# Shaping a minibinder for a Deinococcus ABM domain-containing protein

The target is an ABM domain-containing protein from Deinococcus.

Target sequence: MQVHYAEGKGEAARAALHAFLDALPGWPGFLGAELLLSPAQPELTLVASRWADEVPPVPVPDGVRAWVFQVQANR

Starting minibinder: GNKKLSKEEKKRLFDEYFPKLLAKAEEDPKKMRKLADEAERKLDSGEISPDEFTVIFYALLFAYAVAMGSKRSPEYYTALFYERLNQ

Co-folded model of the target and the binder:
């Protein structure tokens, strides 16, 4: 199981990340996702998504930073 | 943000772009990164407005998802886009 994080700053990135979020549920292995706002940093938008296996090659908007993590433990 | 689009204009723009982008993505998915970069460049230069960019980017990502084997139909994504215009 892998988790993908996509983070952007500003209104253009937020709009792109809403589209990104809406495109995820149809991909094979998709388990769920959330679009998150930061109360302390209101310009930030984060999409966190969970995948049964490897994260597929989903295009990330330009200016958005992304990371993939391998799940090692959960509670 | 000069060029604001009405909901109806956004629907027409999506309906124009989505079938074309879907066809391109099905023929050559590798081009979709290039098209995304082009749309972002046009936004940065002011050739397209933020409203136009948002519609095009929805169409592009939805077309790519369908072409890459999404379990959702093109009709599902069209309905989803229309739903998002009300939010």
């Amino acid at each position: 199981m892998q988790v993908h994080y996509a983070e952007g700053k500003g209104e253009a990135a937020r709009a792109a990340l809403h589209a990104f979020l809406d495109a995820l549920p149809g991909w094979p292995g998709f388990l769920g996702a959330e679009l998150l706002l930061s109360p302390a940093q209101p310009e930030l938008t984060l999409v966190a998504s969970r995948w049964a296996d490897e994260v597929p090659p989903v295009p990330v908007p330009d200016g958005v930073r992304a990371w993939v993590f391998q799940v090692q433990a959960n509670r | 943000g000069n060029k604001k689009l009405s909901k109806e204009e956004k629907k027409r723009l999506f309906d124009e772009y989505f079938p074309k982008l879907l066809a391109k993505a099905e023929e050559d998915p590798k081009k979709m990164r290039k098209l995304a970069d082009e749309a972002e460049r046009k936004l940065d230069s002011g050739e397209i407005s933020p409203d136009e960019f948002t519609v095009i980017f929805y169409a592009l990502l939805f077309a790519y998802a369908v072409a890459m084997g999404s379990k959702r139909s093109p009709e599902y994504y069209t309905a989803l886009f229309y739903e998002r215009l009300n939010q």

All structures and binding outcomes here are computed, not measured.

## Round 1: Y64F

The swap Y64F, in the binder's third helix, leaves predicted binding about the same. Tyr64 rests against the target's Trp27 and Pro59 and hydrogen-bonds to the backbone of Pro57. Phenylalanine lacks the hydroxyl and keeps only the Pro59 contact, which suggests the bond is dispensable. The starting design remains the current lead.

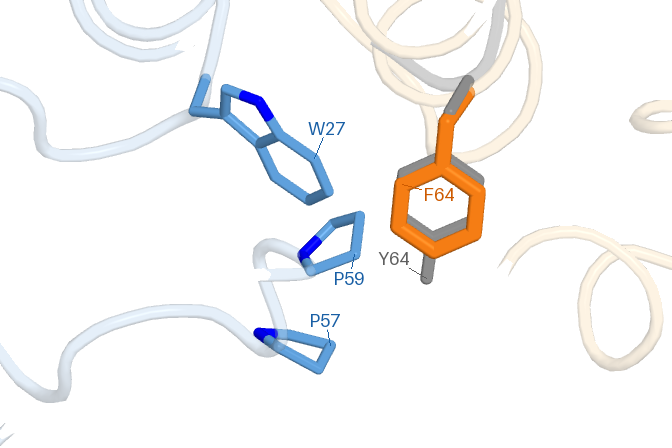
Y64F beside target Trp27, Pro57 and Pro59, with the old side chain in gray, the new one in orange and target residues in blue. Here and below, any dashes link polar atoms that lie close in one sampled model; a bond that most other predictions lack is treated as absent in the text.

## Round 2: M68T

M68T, near the end of helix 3, underperforms the current lead in silico. Met68 reaches the target's Trp27, while the threonine variant cannot be placed on the target with confidence. A short, polar side chain is probably a poor substitute for flexible methionine against that broad ring.

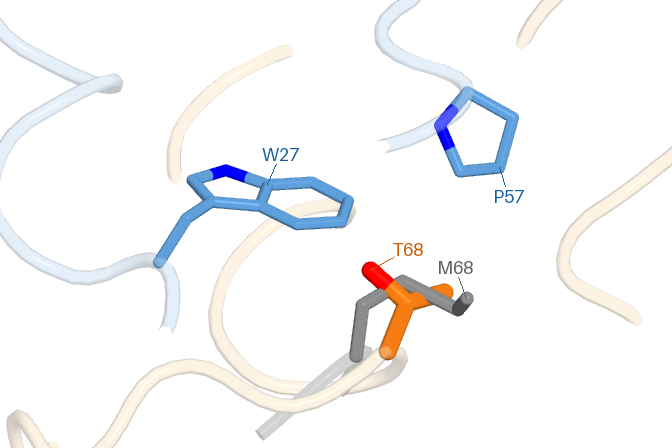
M68T with target Trp27 and Pro57.

## Round 3: F62V

With F62V, also in helix 3, computed binding goes down. The binder's Phe62 lies against Asp22 and Ala23 on a target helix. The variant has no reliable bound arrangement to inspect, but valine plausibly covers too little of that surface. Phe62 stays.

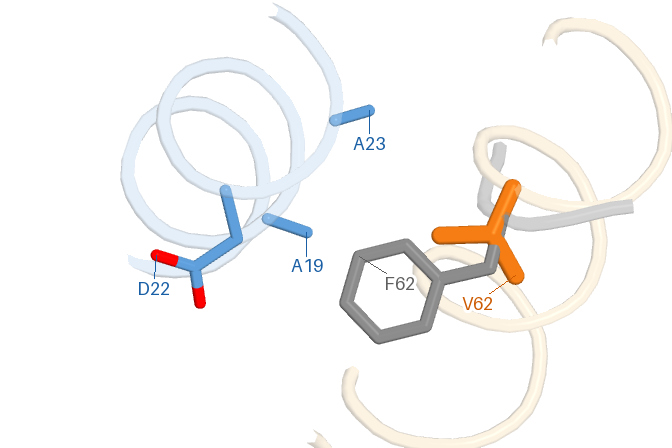
F62V near target Ala19, Asp22 and Ala23.

## Round 4: L43Y

L43Y, in helix 2, performs about level with the current lead in silico. Leucine only grazes the target's Ala12, whereas the larger tyrosine settles against it, as does the binder's Phe53. The added contact brings no clear benefit, and the swap is dropped.

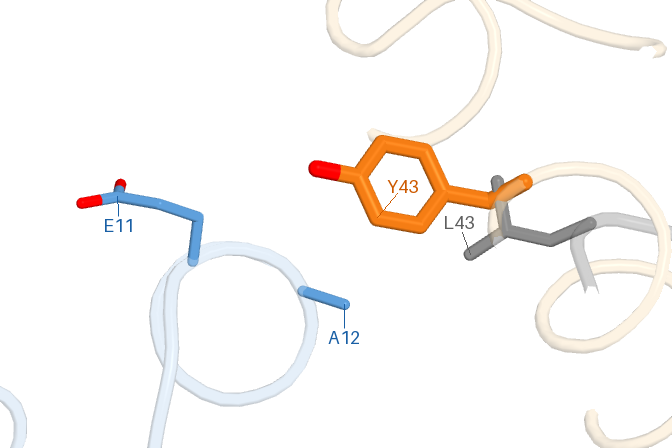
L43Y beside target Glu11 and Ala12.

## Round 5: Y58F

The calculation disfavors Y58F. From helix 3, Tyr58 touches the target's Ala19 and Asp22 and hydrogen-bonds to the latter. The variant's placement is uncertain, but since the swap removes only a hydroxyl, that bond likely matters. Tyrosine is retained.

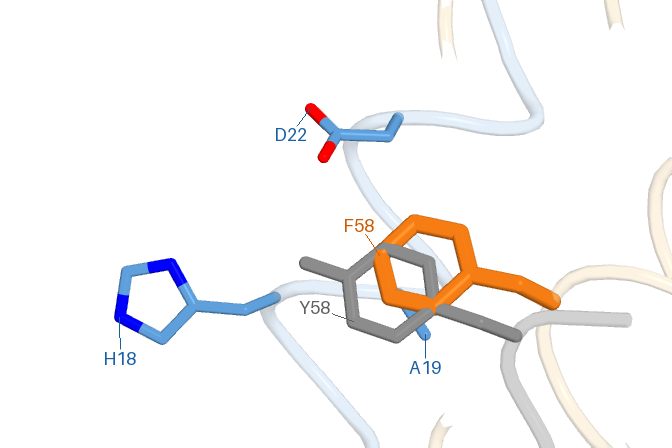
Y58F with target His18, Ala19 and Asp22.

## Round 6: R84A

The R84A variant is predicted to bind more weakly than the current lead. Arg84 extends from helix 4 to form a salt bridge with the target's Asp22. Alanine has neither the reach nor the charge for this, which may be why no convincing complex emerges.

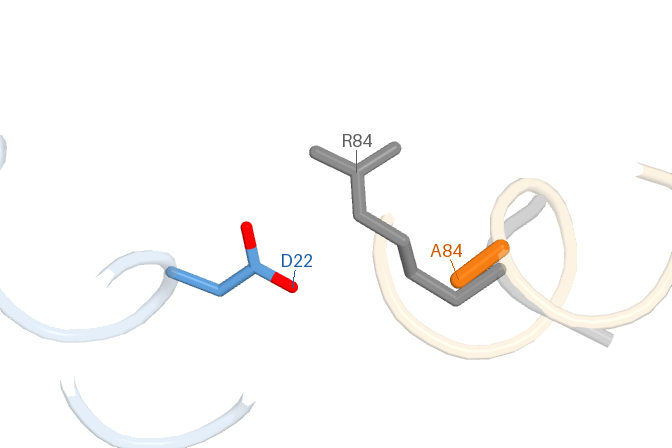
R84A and target Asp22, with the variant overlaid on the earlier design's pose.

## Round 7: L61Y

L61Y, in helix 3, outperforms the starting design in silico and becomes the current lead. Leu61 sits against the target's Ala19, Phe20 and Pro59. Tyrosine keeps those contacts, reaches target Pro61 and hydrogen-bonds to the backbone of Pro59. The binder's Phe53 also gains contact with target Ala12 and Ala15. A ring with a polar tip seems to suit this nonpolar patch edged by exposed backbone.

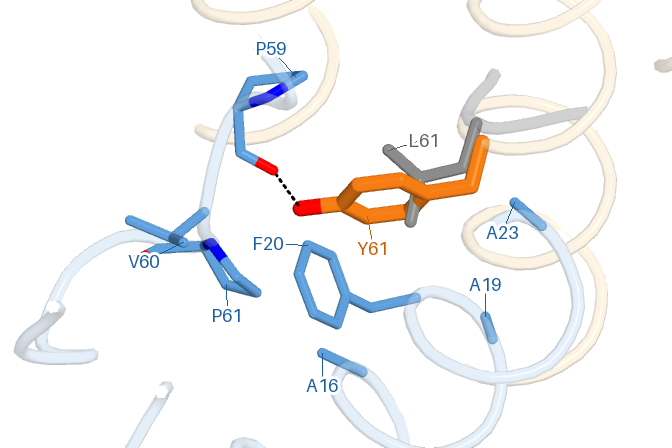
L61Y among target Ala19, Phe20, Pro59 and Pro61.

## Round 8: Y61W

Computed binding goes down sharply with Y61W. Tyr61 spans the target's helix and its proline-rich loop, but the tryptophan variant finds no dependable fit. Its double ring may be too bulky for the space, and it has no hydroxyl to offer the backbone of target Pro59. The current lead keeps tyrosine.

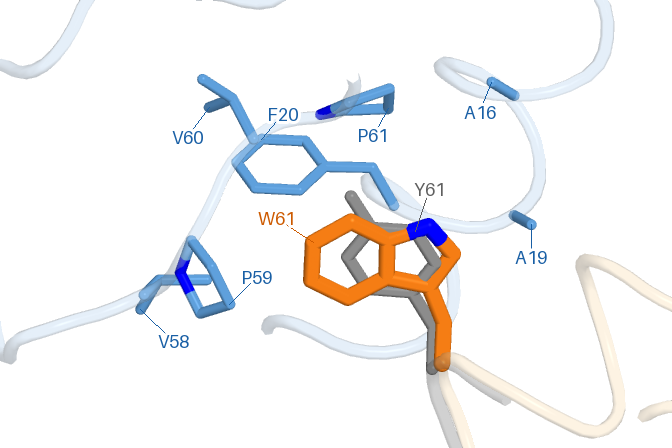
Y61W among target Ala19, Phe20, Pro59 and Pro61.

## Round 9: Y61L and Y64N

Together, Y61L and Y64N are strongly disfavored by the calculation. They remove the helix 3 tyrosines that bond to the target backbone at Pro59 and Pro57, and the resulting complex is uncertain. Leu61 was workable in the starting design, so losing the ring beside target Trp27 is a reasonable suspect, but Y64N is not tested alone. Neither swap is kept.

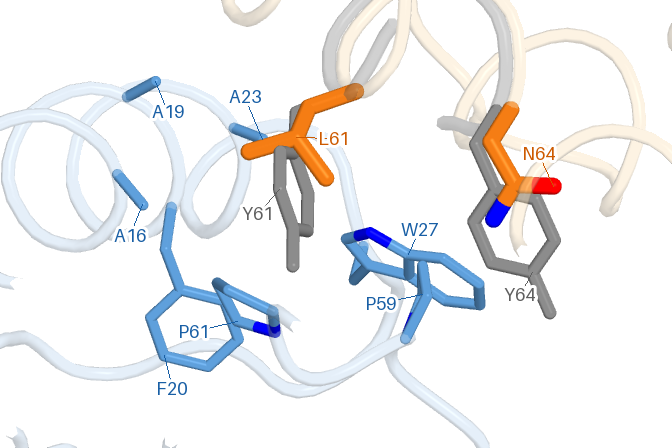
Y61L and Y64N with target Ala19, Phe20, Trp27 and Pro59.

## Round 10: F53I

F53I, early in helix 3, underperforms in silico and is set aside. Phe53 covers the target's Ala12, Ala15 and Ala16, while isoleucine makes no lasting contact. Nearby, the binder's Phe57 loses target Pro61, and Tyr61 loses its backbone hydrogen bond. Small alanines leave a shallow surface that a broad ring probably covers better.

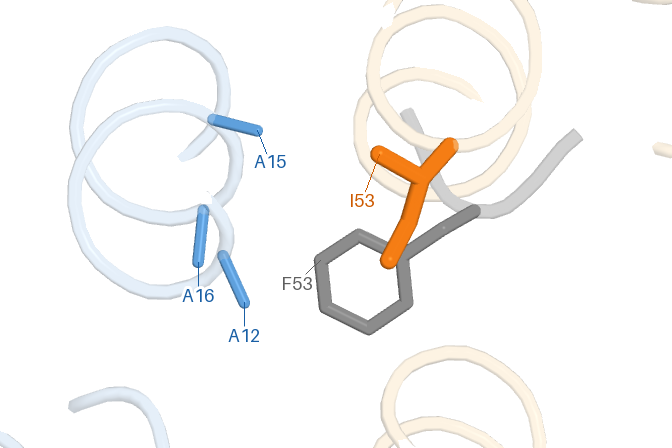
F53I facing target Ala12, Ala15 and Ala16.

## Round 11: E40V

E40V, in helix 2, makes little difference to computed binding, so the current lead stands. Glu40 hydrogen-bonds to the backbone of target Asp62, but also brings a negative charge close to that acid. Valine merely brushes target Pro61. The binder's Asp37 picks up a bond to the Asp62 backbone, while Tyr61 loses contact with target Pro61. These gains and losses may cancel.

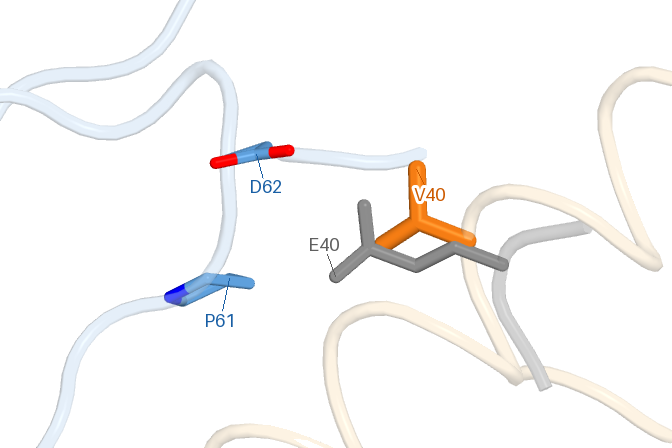
E40V beside target Pro61 and Asp62.

## Round 12: D37N

With D37N, also in helix 2, the design is predicted to bind much more tightly, and it becomes the current lead. Asp37 held a negative charge near the target's Asp62. Asparagine, similar in size but neutral, nestles against Asp62 and hydrogen-bonds to both its side chain and its backbone. A repulsion has apparently become an attraction.

Neighboring binder residues adjust too. Glu40 leaves the Asp62 side chain for target Pro61 and the Gly63 backbone, and Arg33 gains packing against target Pro59 as Tyr61 gives it up.

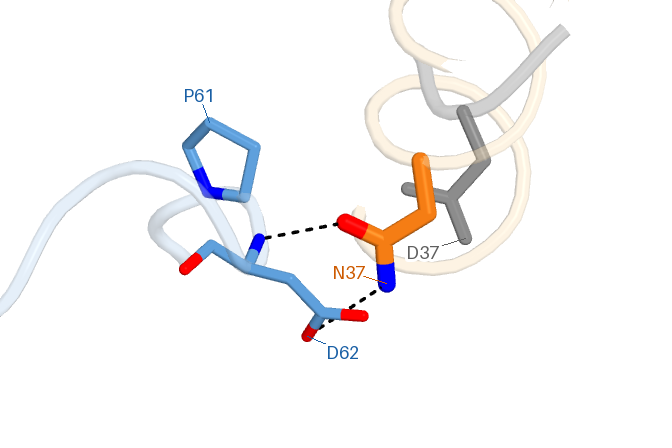
D37N beside target Pro61 and Asp62.

## Round 13: R33N

R33N is disfavored by the calculation. From helix 2, Arg33 leans on the target's Pro59, bonds to the Val60 backbone and forms a salt bridge with Asp62. The shorter asparagine holds no consistent contact. The binder's Asn37 also loses its backbone bond, and Glu40 slips back toward target Asp62. Arginine, which stays, seems to help organize this whole patch.

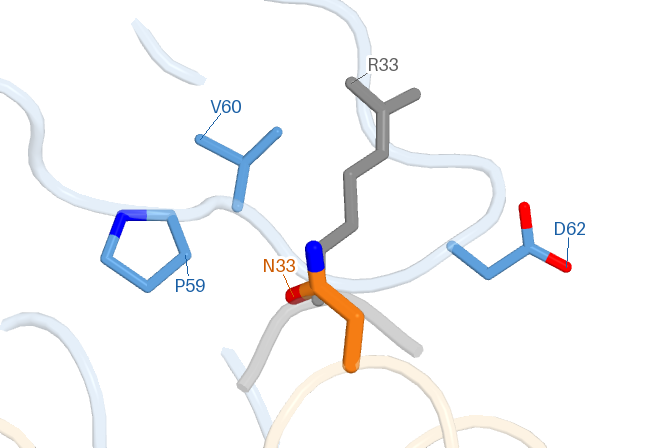
R33N with target Pro59, Val60 and Asp62.

## Round 14: F57M

Computed binding goes up with F57M in helix 3, and the swap is carried forward. Phe57 touches the target's Ala16 and Pro61, while methionine touches only Ala16. The contacts do not explain the gain, though a flexible side chain might fit more comfortably here.

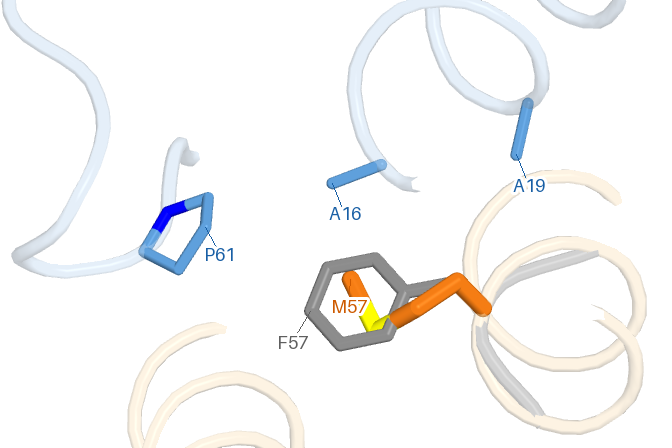
F57M near target Ala16, Ala19 and Pro61.

## Round 15: R33L and Y61R

The pair R33L and Y61R underperforms the current lead by a wide margin in silico, with no trustworthy bound structure. Leu33 cannot reproduce the salt bridge to target Asp62, and Arg61 would bring a charge where tyrosine meets the target's nonpolar Ala19, Phe20 and Val58. Either swap, or both, could be responsible.

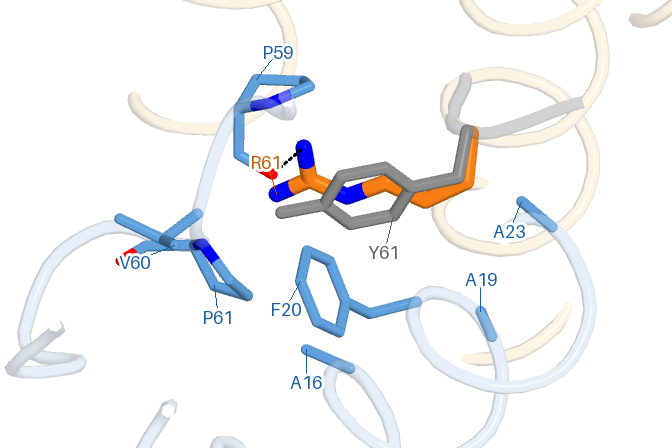
Y61R among target Ala19, Phe20, Pro59 and Pro61.

## Round 16: R84N

R84N, in helix 4, is predicted to bind far more weakly, so Arg84 stays. The variant's position on the target is unresolved. Asparagine is polar but, like alanine, short and uncharged, which suggests that target Asp22 needs a partner able to form the salt bridge.

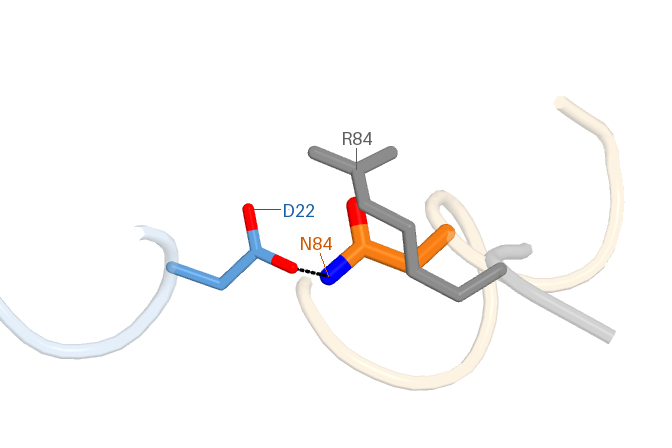
R84N opposite target Asp22.

## Round 17: P50L and Y61L

The calculation favors P50L and Y61L together, and both join the current lead. At the start of helix 3, Pro50 had no stable contact, whereas Leu50 reaches the target's Glu11. Leu61 gives up tyrosine's backbone bond, keeps target Ala19 and Phe20, and trades Val58 for Pro59.

Elsewhere on the binder, Asn37 and Met57 gain contact with target Pro61 and Thr54 with target Ala15, while Arg33 loses target Pro59. Closer packing along the helix may offset the lost bond, but neither swap can be credited alone.

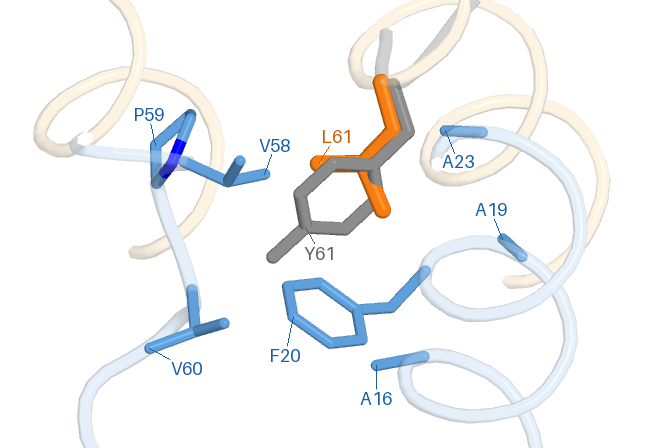
Y61L among target Ala19, Phe20, Val58 and Pro59.

## The best design

The round 17 design ranks highest and is predicted to bind far more tightly than the start. It carries D37N, P50L and F57M, with position 61 back at leucine.

Final sequence: GNKKLSKEEKKRLFDEYFPKLLAKAEEDPKKMRKLANEAERKLDSGEISLDEFTVIMYALLFAYAVAMGSKRSPEYYTALFYERLNQ

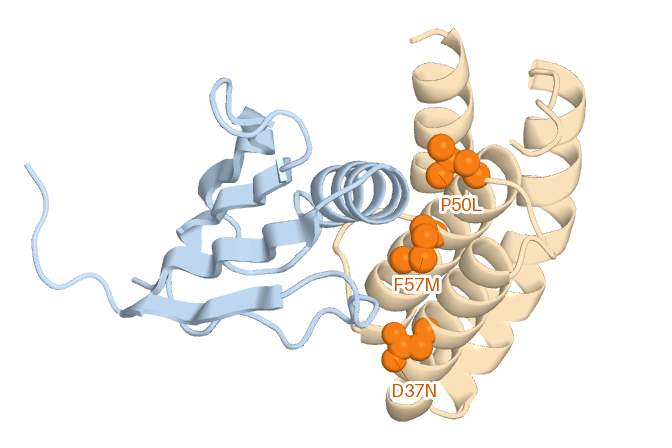
The final complex, with the target in pale blue, the binder in pale orange and side chains that differ from the start as orange spheres.

## What this target wants

The predictions favor a largely nonpolar face on binder helix 3. Phe53 suits the target's alanine-rich surface, Phe62 covers Asp22 and Ala23, and Met68 reaches Trp27. The beta-branched replacement tried at each of these binder positions lowers computed binding. Methionine is preferred to phenylalanine at 57, and position 64 accepts tyrosine or phenylalanine.

Binder position 61 does best with a moderately sized hydrophobic side chain. Tyrosine beats leucine as a single swap, yet leucine serves in the best design, alongside Leu50. Tryptophan is strongly disfavored, as is arginine when paired with R33L.

Around this core, the predictions favor complementary partners for the target's aspartates. Target Asp22 calls for the hydroxyl of Tyr58 and the long, positive side chain of Arg84. Target Asp62 calls for Arg33 and a neutral hydrogen-bond donor such as Asn37. The calculations argue against shortening either arginine, removing the Tyr58 hydroxyl, or facing Asp62 with a negative charge at binder position 37.